# Fitting a nanobody to an acidic, partly hydrophobic face of YhbY

A surface that mixes hydrophobic side chains with carboxylates poses an awkward problem: a binder has to cover the greasy parts without stripping water from charges it cannot pair. The site here, a stretch of helices and loops on the ribosome assembly RNA-binding protein YhbY from Bacillota, was of that kind.

Target sequence: MYESKLRSKQRATLRGVAMKLDPILHIGKGGVIDTVIKQADDVLTARELIKVKVLENCEYDSREVANILSDTLQCEVIQVIGSRIVLYRRNPEKGQYDDYL

Starting nanobody: EVQLLESGGGEVQPGGSLRLSCAASGFTFSDYLMHWYRQAPGKQREWVSTILTDGSTFYASSVKGRFTISRDNAKNTLYLQMSSLRAEDTAVYYCAKDPEPGRLNRRNLYWGQGTLVTVKP

Here is the predicted structure of the unmutated complex.
Amino acid sequence: MYESKLRSKQRATLRGVAMKLDPILHIGKGGVIDTVIKQADDVLTARELIKVKVLENCEYDSREVANILSDTLQCEVIQVIGSRIVLYRRNPEKGQYDDYL
Amino acid sequence: EVQLLESGGGEVQPGGSLRLSCAASGFTFSDYLMHWYRQAPGKQREWVSTILTDGSTFYASSVKGRFTISRDNAKNTLYLQMSSLRAEDTAVYYCAKDPEPGRLNRRNLYWGQGTLVTVKP
């Protein structure tokens, strides 16, 4: 189980930034498949903060998907609202959001 | 019938190494994500590592840098190379398979029988 490394204020700041993001990944009927895992890993590395949409035809709810991704990718779940999930993972070579935190 | 048979467990001193194997049968091994889990005495079973069908690997933070998951699709075998072992790594280690090809949902996993690893204090 992934354990969060962020403080309350840091999480609130990232939620605010994420409000303006469009989903970069969609989780469909197949659920969390190999290609989705690889794509999520790549975009977390590149962007550190991403939004994911769970499509209506997915048999798993957004919290389940968020937990699977967080555990596997060792990333923070910043927010789960409706069909949207916000994930964060710091890339030590970038630290794009370090000034916010 | 899906079968997962772990082997390679044993007793080891702290700092030691072990290699676990999981022989798989009854399914097209190369089509499935494969996992290692472990269960320490009195604790819930916990995820250790996952290998995707393309060979990409993922690890729990507690083992990253010390454990290496790998697969040999020609031999239908999953491996876990463990090094720098610590007392807290003492557990029964389980090979696990998702019920559907190419998919990670951690529901209704198929489990092996387990192999005991004991790291003596």

Nothing was measured in a lab, so every structure below was a prediction and every effect was judged from the computed interface. Numbering runs sequentially along each chain rather than by an antibody scheme. Target residues are marked as such, and all others belong to the nanobody. Each step was made on the working design, meaning the best one so far.

## 1. S56D, F58D and R106A

Two CDR2 swaps, S56D and F58D, together with R106A in CDR3, were predicted to be very harmful. F58 had rested against target I37, D41, T72 and L73, while R106 had formed a salt bridge to target D71 and a hydrogen bond to target T72. S56 had only grazed target K38.

The variant could not be placed with confidence. A carboxylate in a hydrophobic patch beside target D41 looked unfavorable, but the blame could not be divided among the swaps.

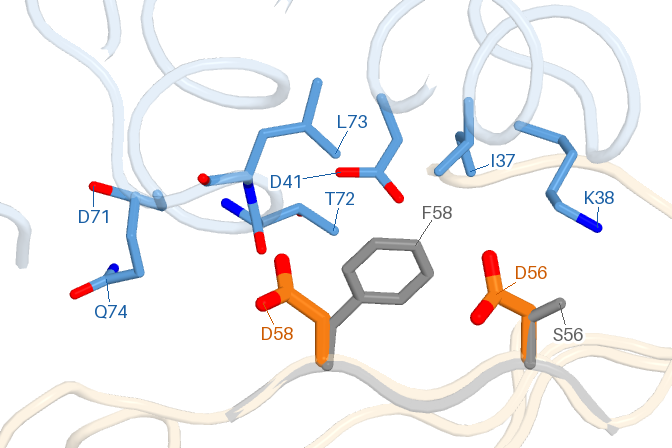
F58D and S56D laid onto the earlier pose near target I37, K38, D41 and L73, with old side chains gray, new ones orange and target residues blue. Each close-up shows one of several predicted models, with close polar atoms joined by dashes; the text counts only contacts that most of the models share.

## 2. F58L

With F58L alone, the modelled interface deteriorated sharply against the starting design, and no reliable pose emerged. Leucine is hydrophobic too, so greasiness was apparently not enough. The patch around target I37, T72 and L73 probably needed the reach and flat face of the ring.

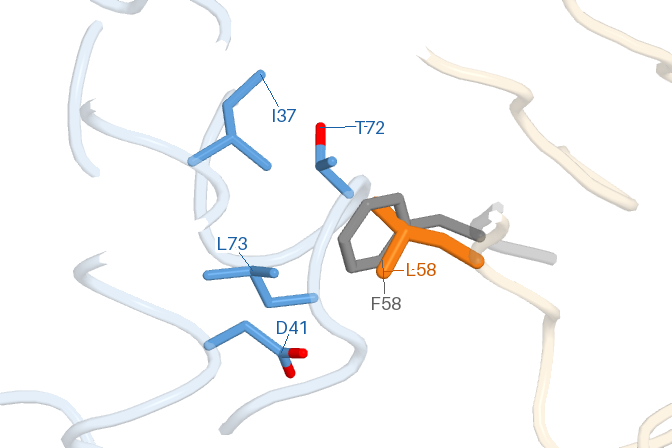
F58L beside target I37, D41, T72 and L73.

## 3. S56G and R107L

Pairing S56G in CDR2 with R107L in CDR3 was predicted to destabilize the complex. R107 had lain against target Y60 and paired with target E64, whereas leucine merely brushed that glutamate. G56 made no consistent contact.

Elsewhere, R106 gained packing against target D71, but L33 lost its contact with target D34, and D54 came close to that same acid. The missing salt bridge and the like-charge approach were both plausible costs.

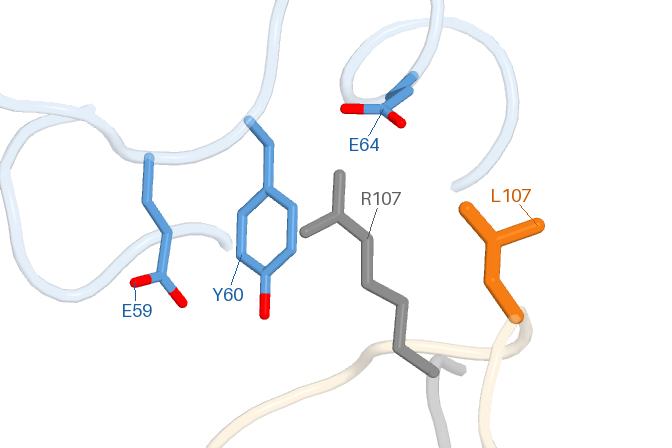
R107L with target E59, Y60 and E64.

## 4. N105I and R107Y

The CDR3 swaps N105I and R107Y were predicted to be harmful, so the starting nanobody remained the working design. Both original residues had leaned on target Y60, with N105 also hydrogen-bonding to it and R107 pairing with target E64. There was no trustworthy new pose to inspect, though isoleucine's side chain could not have supplied that hydrogen bond, nor tyrosine that charge.

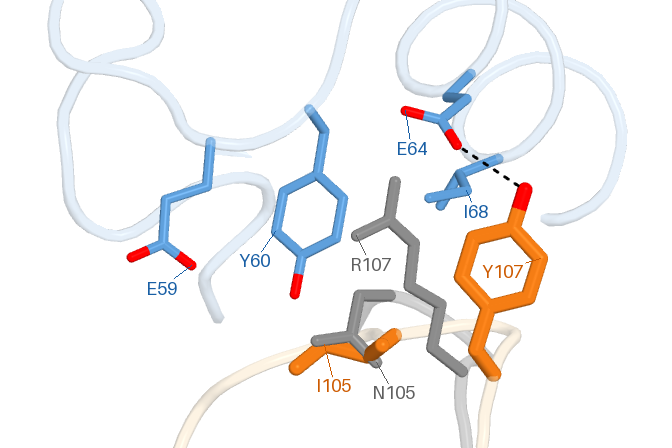
R107Y and N105I near target E59, Y60, E64 and I68.

## 5. G102R

G102R in CDR3 was predicted to stabilize the complex and entered the working design. Glycine had made a main-chain hydrogen bond to the backbone of target D34. Arginine kept it and added a salt bridge to the same residue. The gain likely came from giving that acid a partner without disturbing the backbone pairing.

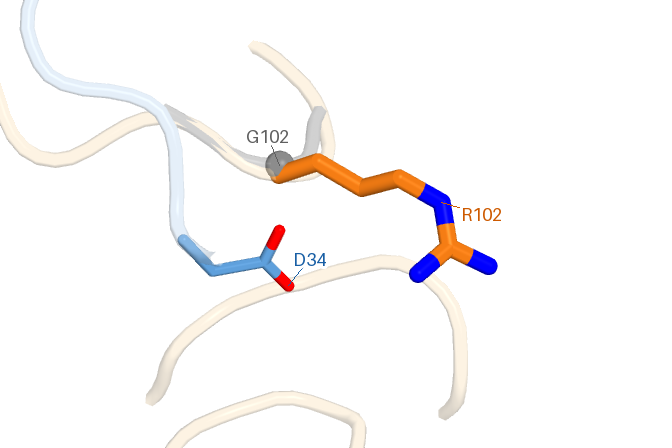
G102R next to target D34.

## 6. R106L

The modelled interface deteriorated when R106L was made in CDR3 of the new working design. Arginine's salt bridge to target D71 and hydrogen bond to target T72 gave way to glancing contact with target I68 and D71. In this setting, leucine seemed to offer too little packing to repay the polar losses.

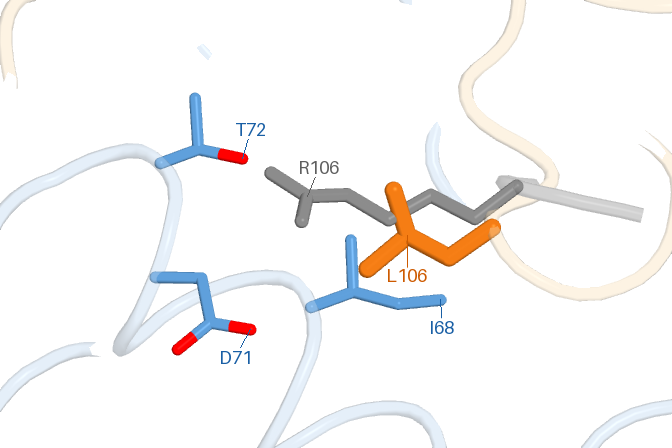
R106L facing target I68, D71 and T72.

## 7. E100N and L104I

Together, E100N and L104I in CDR3 were predicted to be harmful. Position 100 had no lasting contact with the target in either form. I104 preserved the backbone hydrogen bond to target V32 and the packing against target I37 and I68, but traded contact with target T72 for packing on target V32. That modest shift did not clearly explain the result, and neither swap was kept.

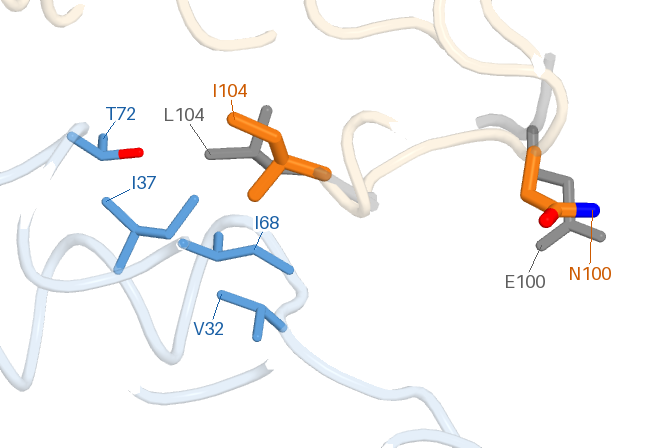
L104I and E100N, shown with target V32, I37, I68 and T72.

## 8. L33N and T57A

With L33N in CDR1 and T57A in CDR2, the modelled interface improved, and both were carried forward. L33 had simply pressed against target D34, whereas asparagine hydrogen-bonded to it. Position 57 had no steady contact before or after. Meanwhile L52 picked up target K38, F58 lost target I37, and R102 lost its salt bridge to target D34.

An amide suits a carboxylate better than a hydrocarbon does, which offered a reasonable explanation, although an indirect contribution from T57A could not be excluded.

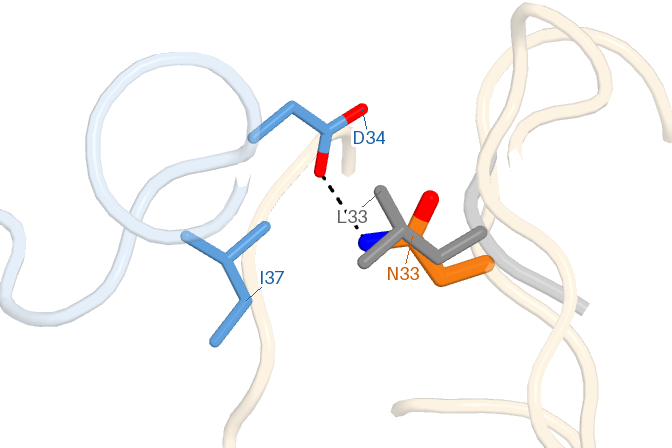
L33N beside target D34 and I37.

## 9. L104I, N105A and R106L

The adjacent CDR3 swaps L104I, N105A and R106L were predicted to be helpful, and all joined the working design. I104 held the backbone bond to target V32 and stayed against target I37 and I68, but left target T72. A105 still touched target Y60, without asparagine's hydrogen bond. L106 gave up arginine's hydrogen bond to target T72 and only skimmed that helix.

The visible gains lay elsewhere: F58 regained target I37, and framework S61 added a hydrogen bond to target Q74. R106L had been unfavorable alone, as had L104I alongside E100N. Perhaps the loop settled differently with its neighbors changed together, or the swaps from step 8 altered the context. No single swap could take the credit.

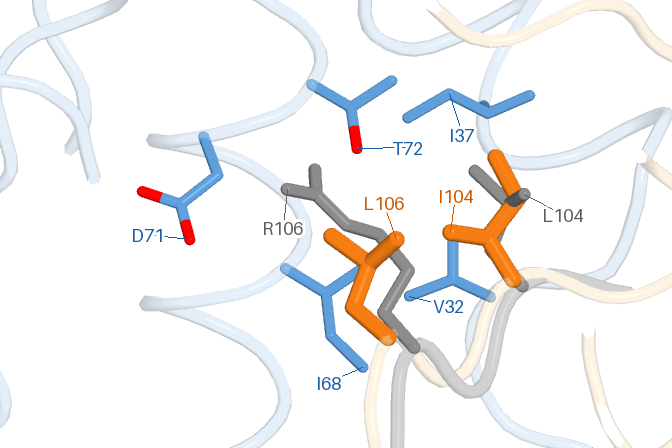
L104I and R106L among target V32, I37, I68, D71 and T72.

## 10. T53K

T53K in CDR2 was predicted to destabilize the complex severely. Threonine had hydrogen-bonded to target D34, but lysine hardly touched it, and E100 ended up near the like charge of target E59. A positive charge beside an acid sounds attractive, yet this position apparently needed a short donor at a particular distance.

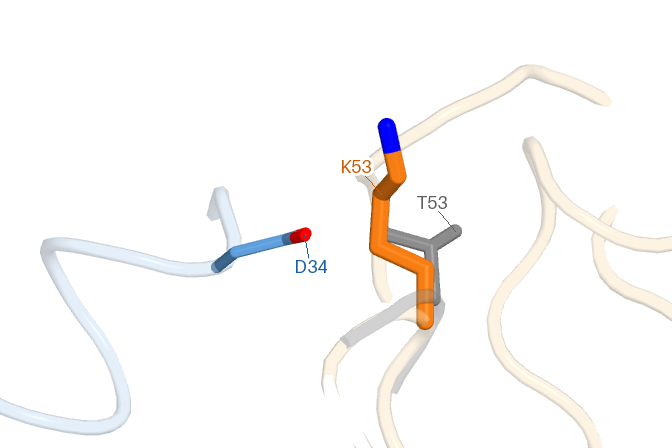
T53K next to target D34.

## 11. Y59N and R102L

Combining Y59N in CDR2 with R102L in CDR3 made the modelled interface deteriorate badly. Position 59 had only marginal contact with target Q74 either way, and L102 retained the backbone bond to target D34. However, T53 lost its hydrogen bond to that aspartate. Removing a nearby positive charge may have mattered, or losing the tyrosine may have unsettled CDR2.

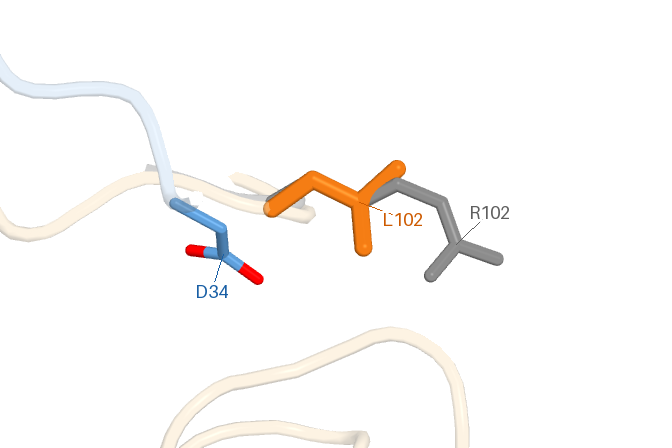
R102L alongside target D34.

## 12. R103I and R107K

R103I and R107K, both in CDR3, were predicted to be strongly harmful. R103 had hydrogen-bonded to the backbone of target G30, lain against target G30 and I33, and paired with target E59. Isoleucine replaced all this with packing against target Y60. K107 kept the salt bridge to target E64 but lost target Y60.

The N33 bond to target D34, the F58 contact with target I37 and the added S61 bond to target Q74 also disappeared. This suggested that the whole fit had loosened.

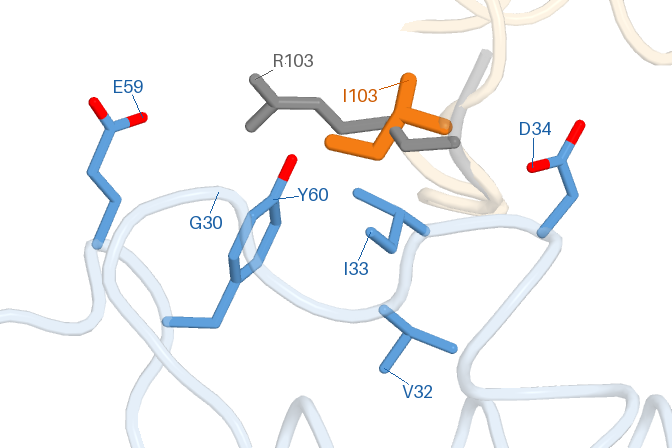
R103I amid target G30, I33, E59 and Y60.

## 13. R103H and I104A

After the CDR3 swaps R103H and I104A, the modelled interface deteriorated greatly, leaving no dependable pose. Histidine is shorter than arginine and mostly neutral, so it was unlikely to preserve the links to target G30 and E59. Alanine probably left a gap against target I37 and I68. Either loss might have been sufficient.

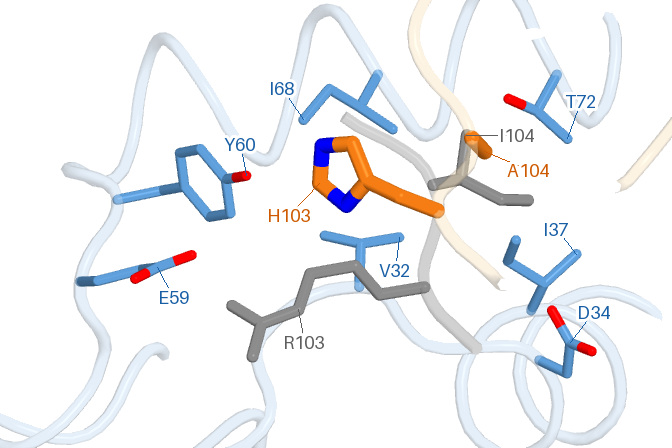
R103H and I104A near target V32, I37, E59 and I68.

## 14. N33K

On its own, N33K in CDR1 was predicted to be very harmful. Asparagine had hydrogen-bonded to target D34, and the lysine variant had no credible placement. Since the uncharged leucine had also supported a pose here, lysine's length or the cost of burying its charge was a likelier problem than the lost bond alone.

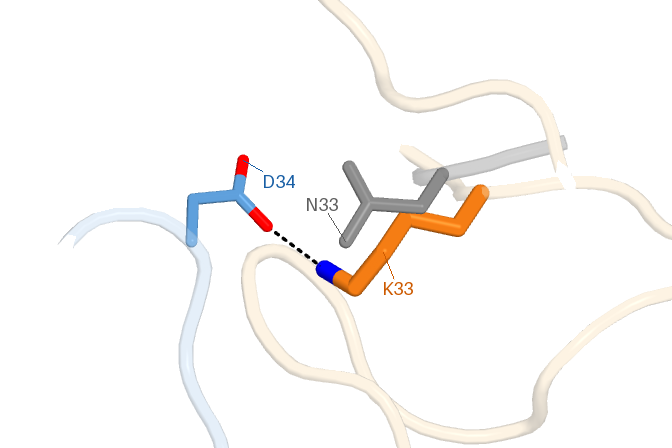
N33K with target D34.

## 15. N33H, R103N and R107K

N33H in CDR1, with R103N and R107K in CDR3, was predicted to destabilize the complex heavily. The original residues had engaged target D34, E59 and E64, respectively, and the new pose was too uncertain to interpret. All the replacements were polar, which suggested that polarity could not stand in for the original reach, shape and charge.

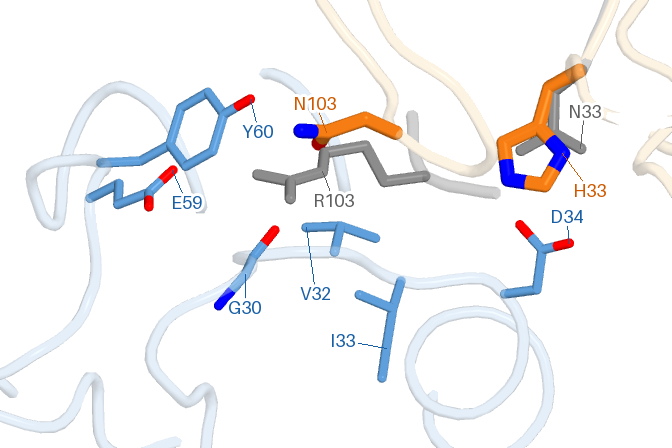
R103N and N33H laid onto the earlier pose near target G30, I33, D34 and E59.

## 16. F58L, R102L and L106I

The modelled interface deteriorated steeply with F58L in CDR2 plus R102L and L106I in CDR3. F58 had covered the patch around target L73, R102 had bonded to the backbone of target D34, and L106 had made only faint contact. No convincing pose remained. Step 2 made F58L a strong suspect, although the other swaps could have added to the damage.

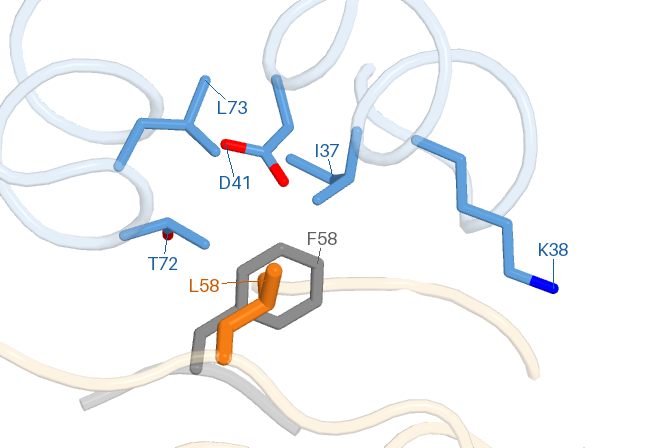
F58L against target I37, K38, D41, T72 and L73.

## What this target wants from a binder

The best design was the one from step 9, carrying L33N, T57A, G102R, L104I, N105A and R106L. Its modelled interface was confident and much improved over the start.

Final sequence: EVQLLESGGGEVQPGGSLRLSCAASGFTFSDYNMHWYRQAPGKQREWVSTILTDGSAFYASSVKGRFTISRDNAKNTLYLQMSSLRAEDTAVYYCAKDPEPRRIALRNLYWGQGTLVTVKP

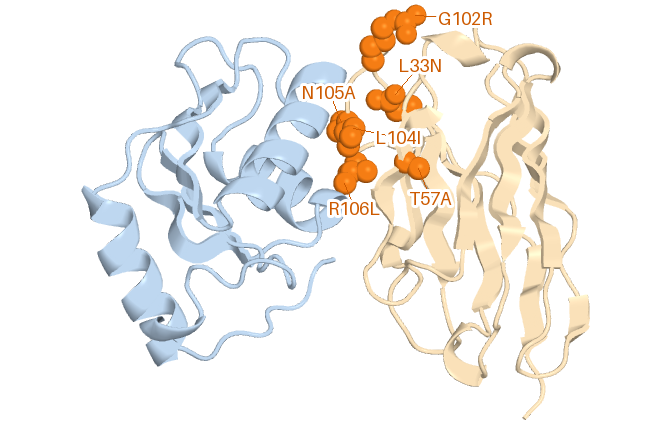
The whole final complex, with the target pale blue, the binder pale orange and side chains that differ from the start as orange spheres.

The predictions favored a hydrophobic center: an aromatic ring at position 58 over target I37, T72 and L73, and a bulky aliphatic residue at 104 against target I37 and I68. W47 and L52 added packing but were never varied.

Around target D34, they favored short, neutral donors at 33 and 53, plus arginine at 102, whose backbone bond persisted even after its salt bridge had gone. The acids at target E59 and E64 were best served by arginines at 103 and 107, which combined charge with packing, although these were only ever replaced alongside other swaps. D54 supplied the opposite charge for target K38.

The predictions argued against leucine at 58, lysine at 33 or 53, and combinations that shortened R103. Alanine at 105 and leucine at 106 were favored only as a set with I104, so that stretch of CDR3 is best judged as a unit.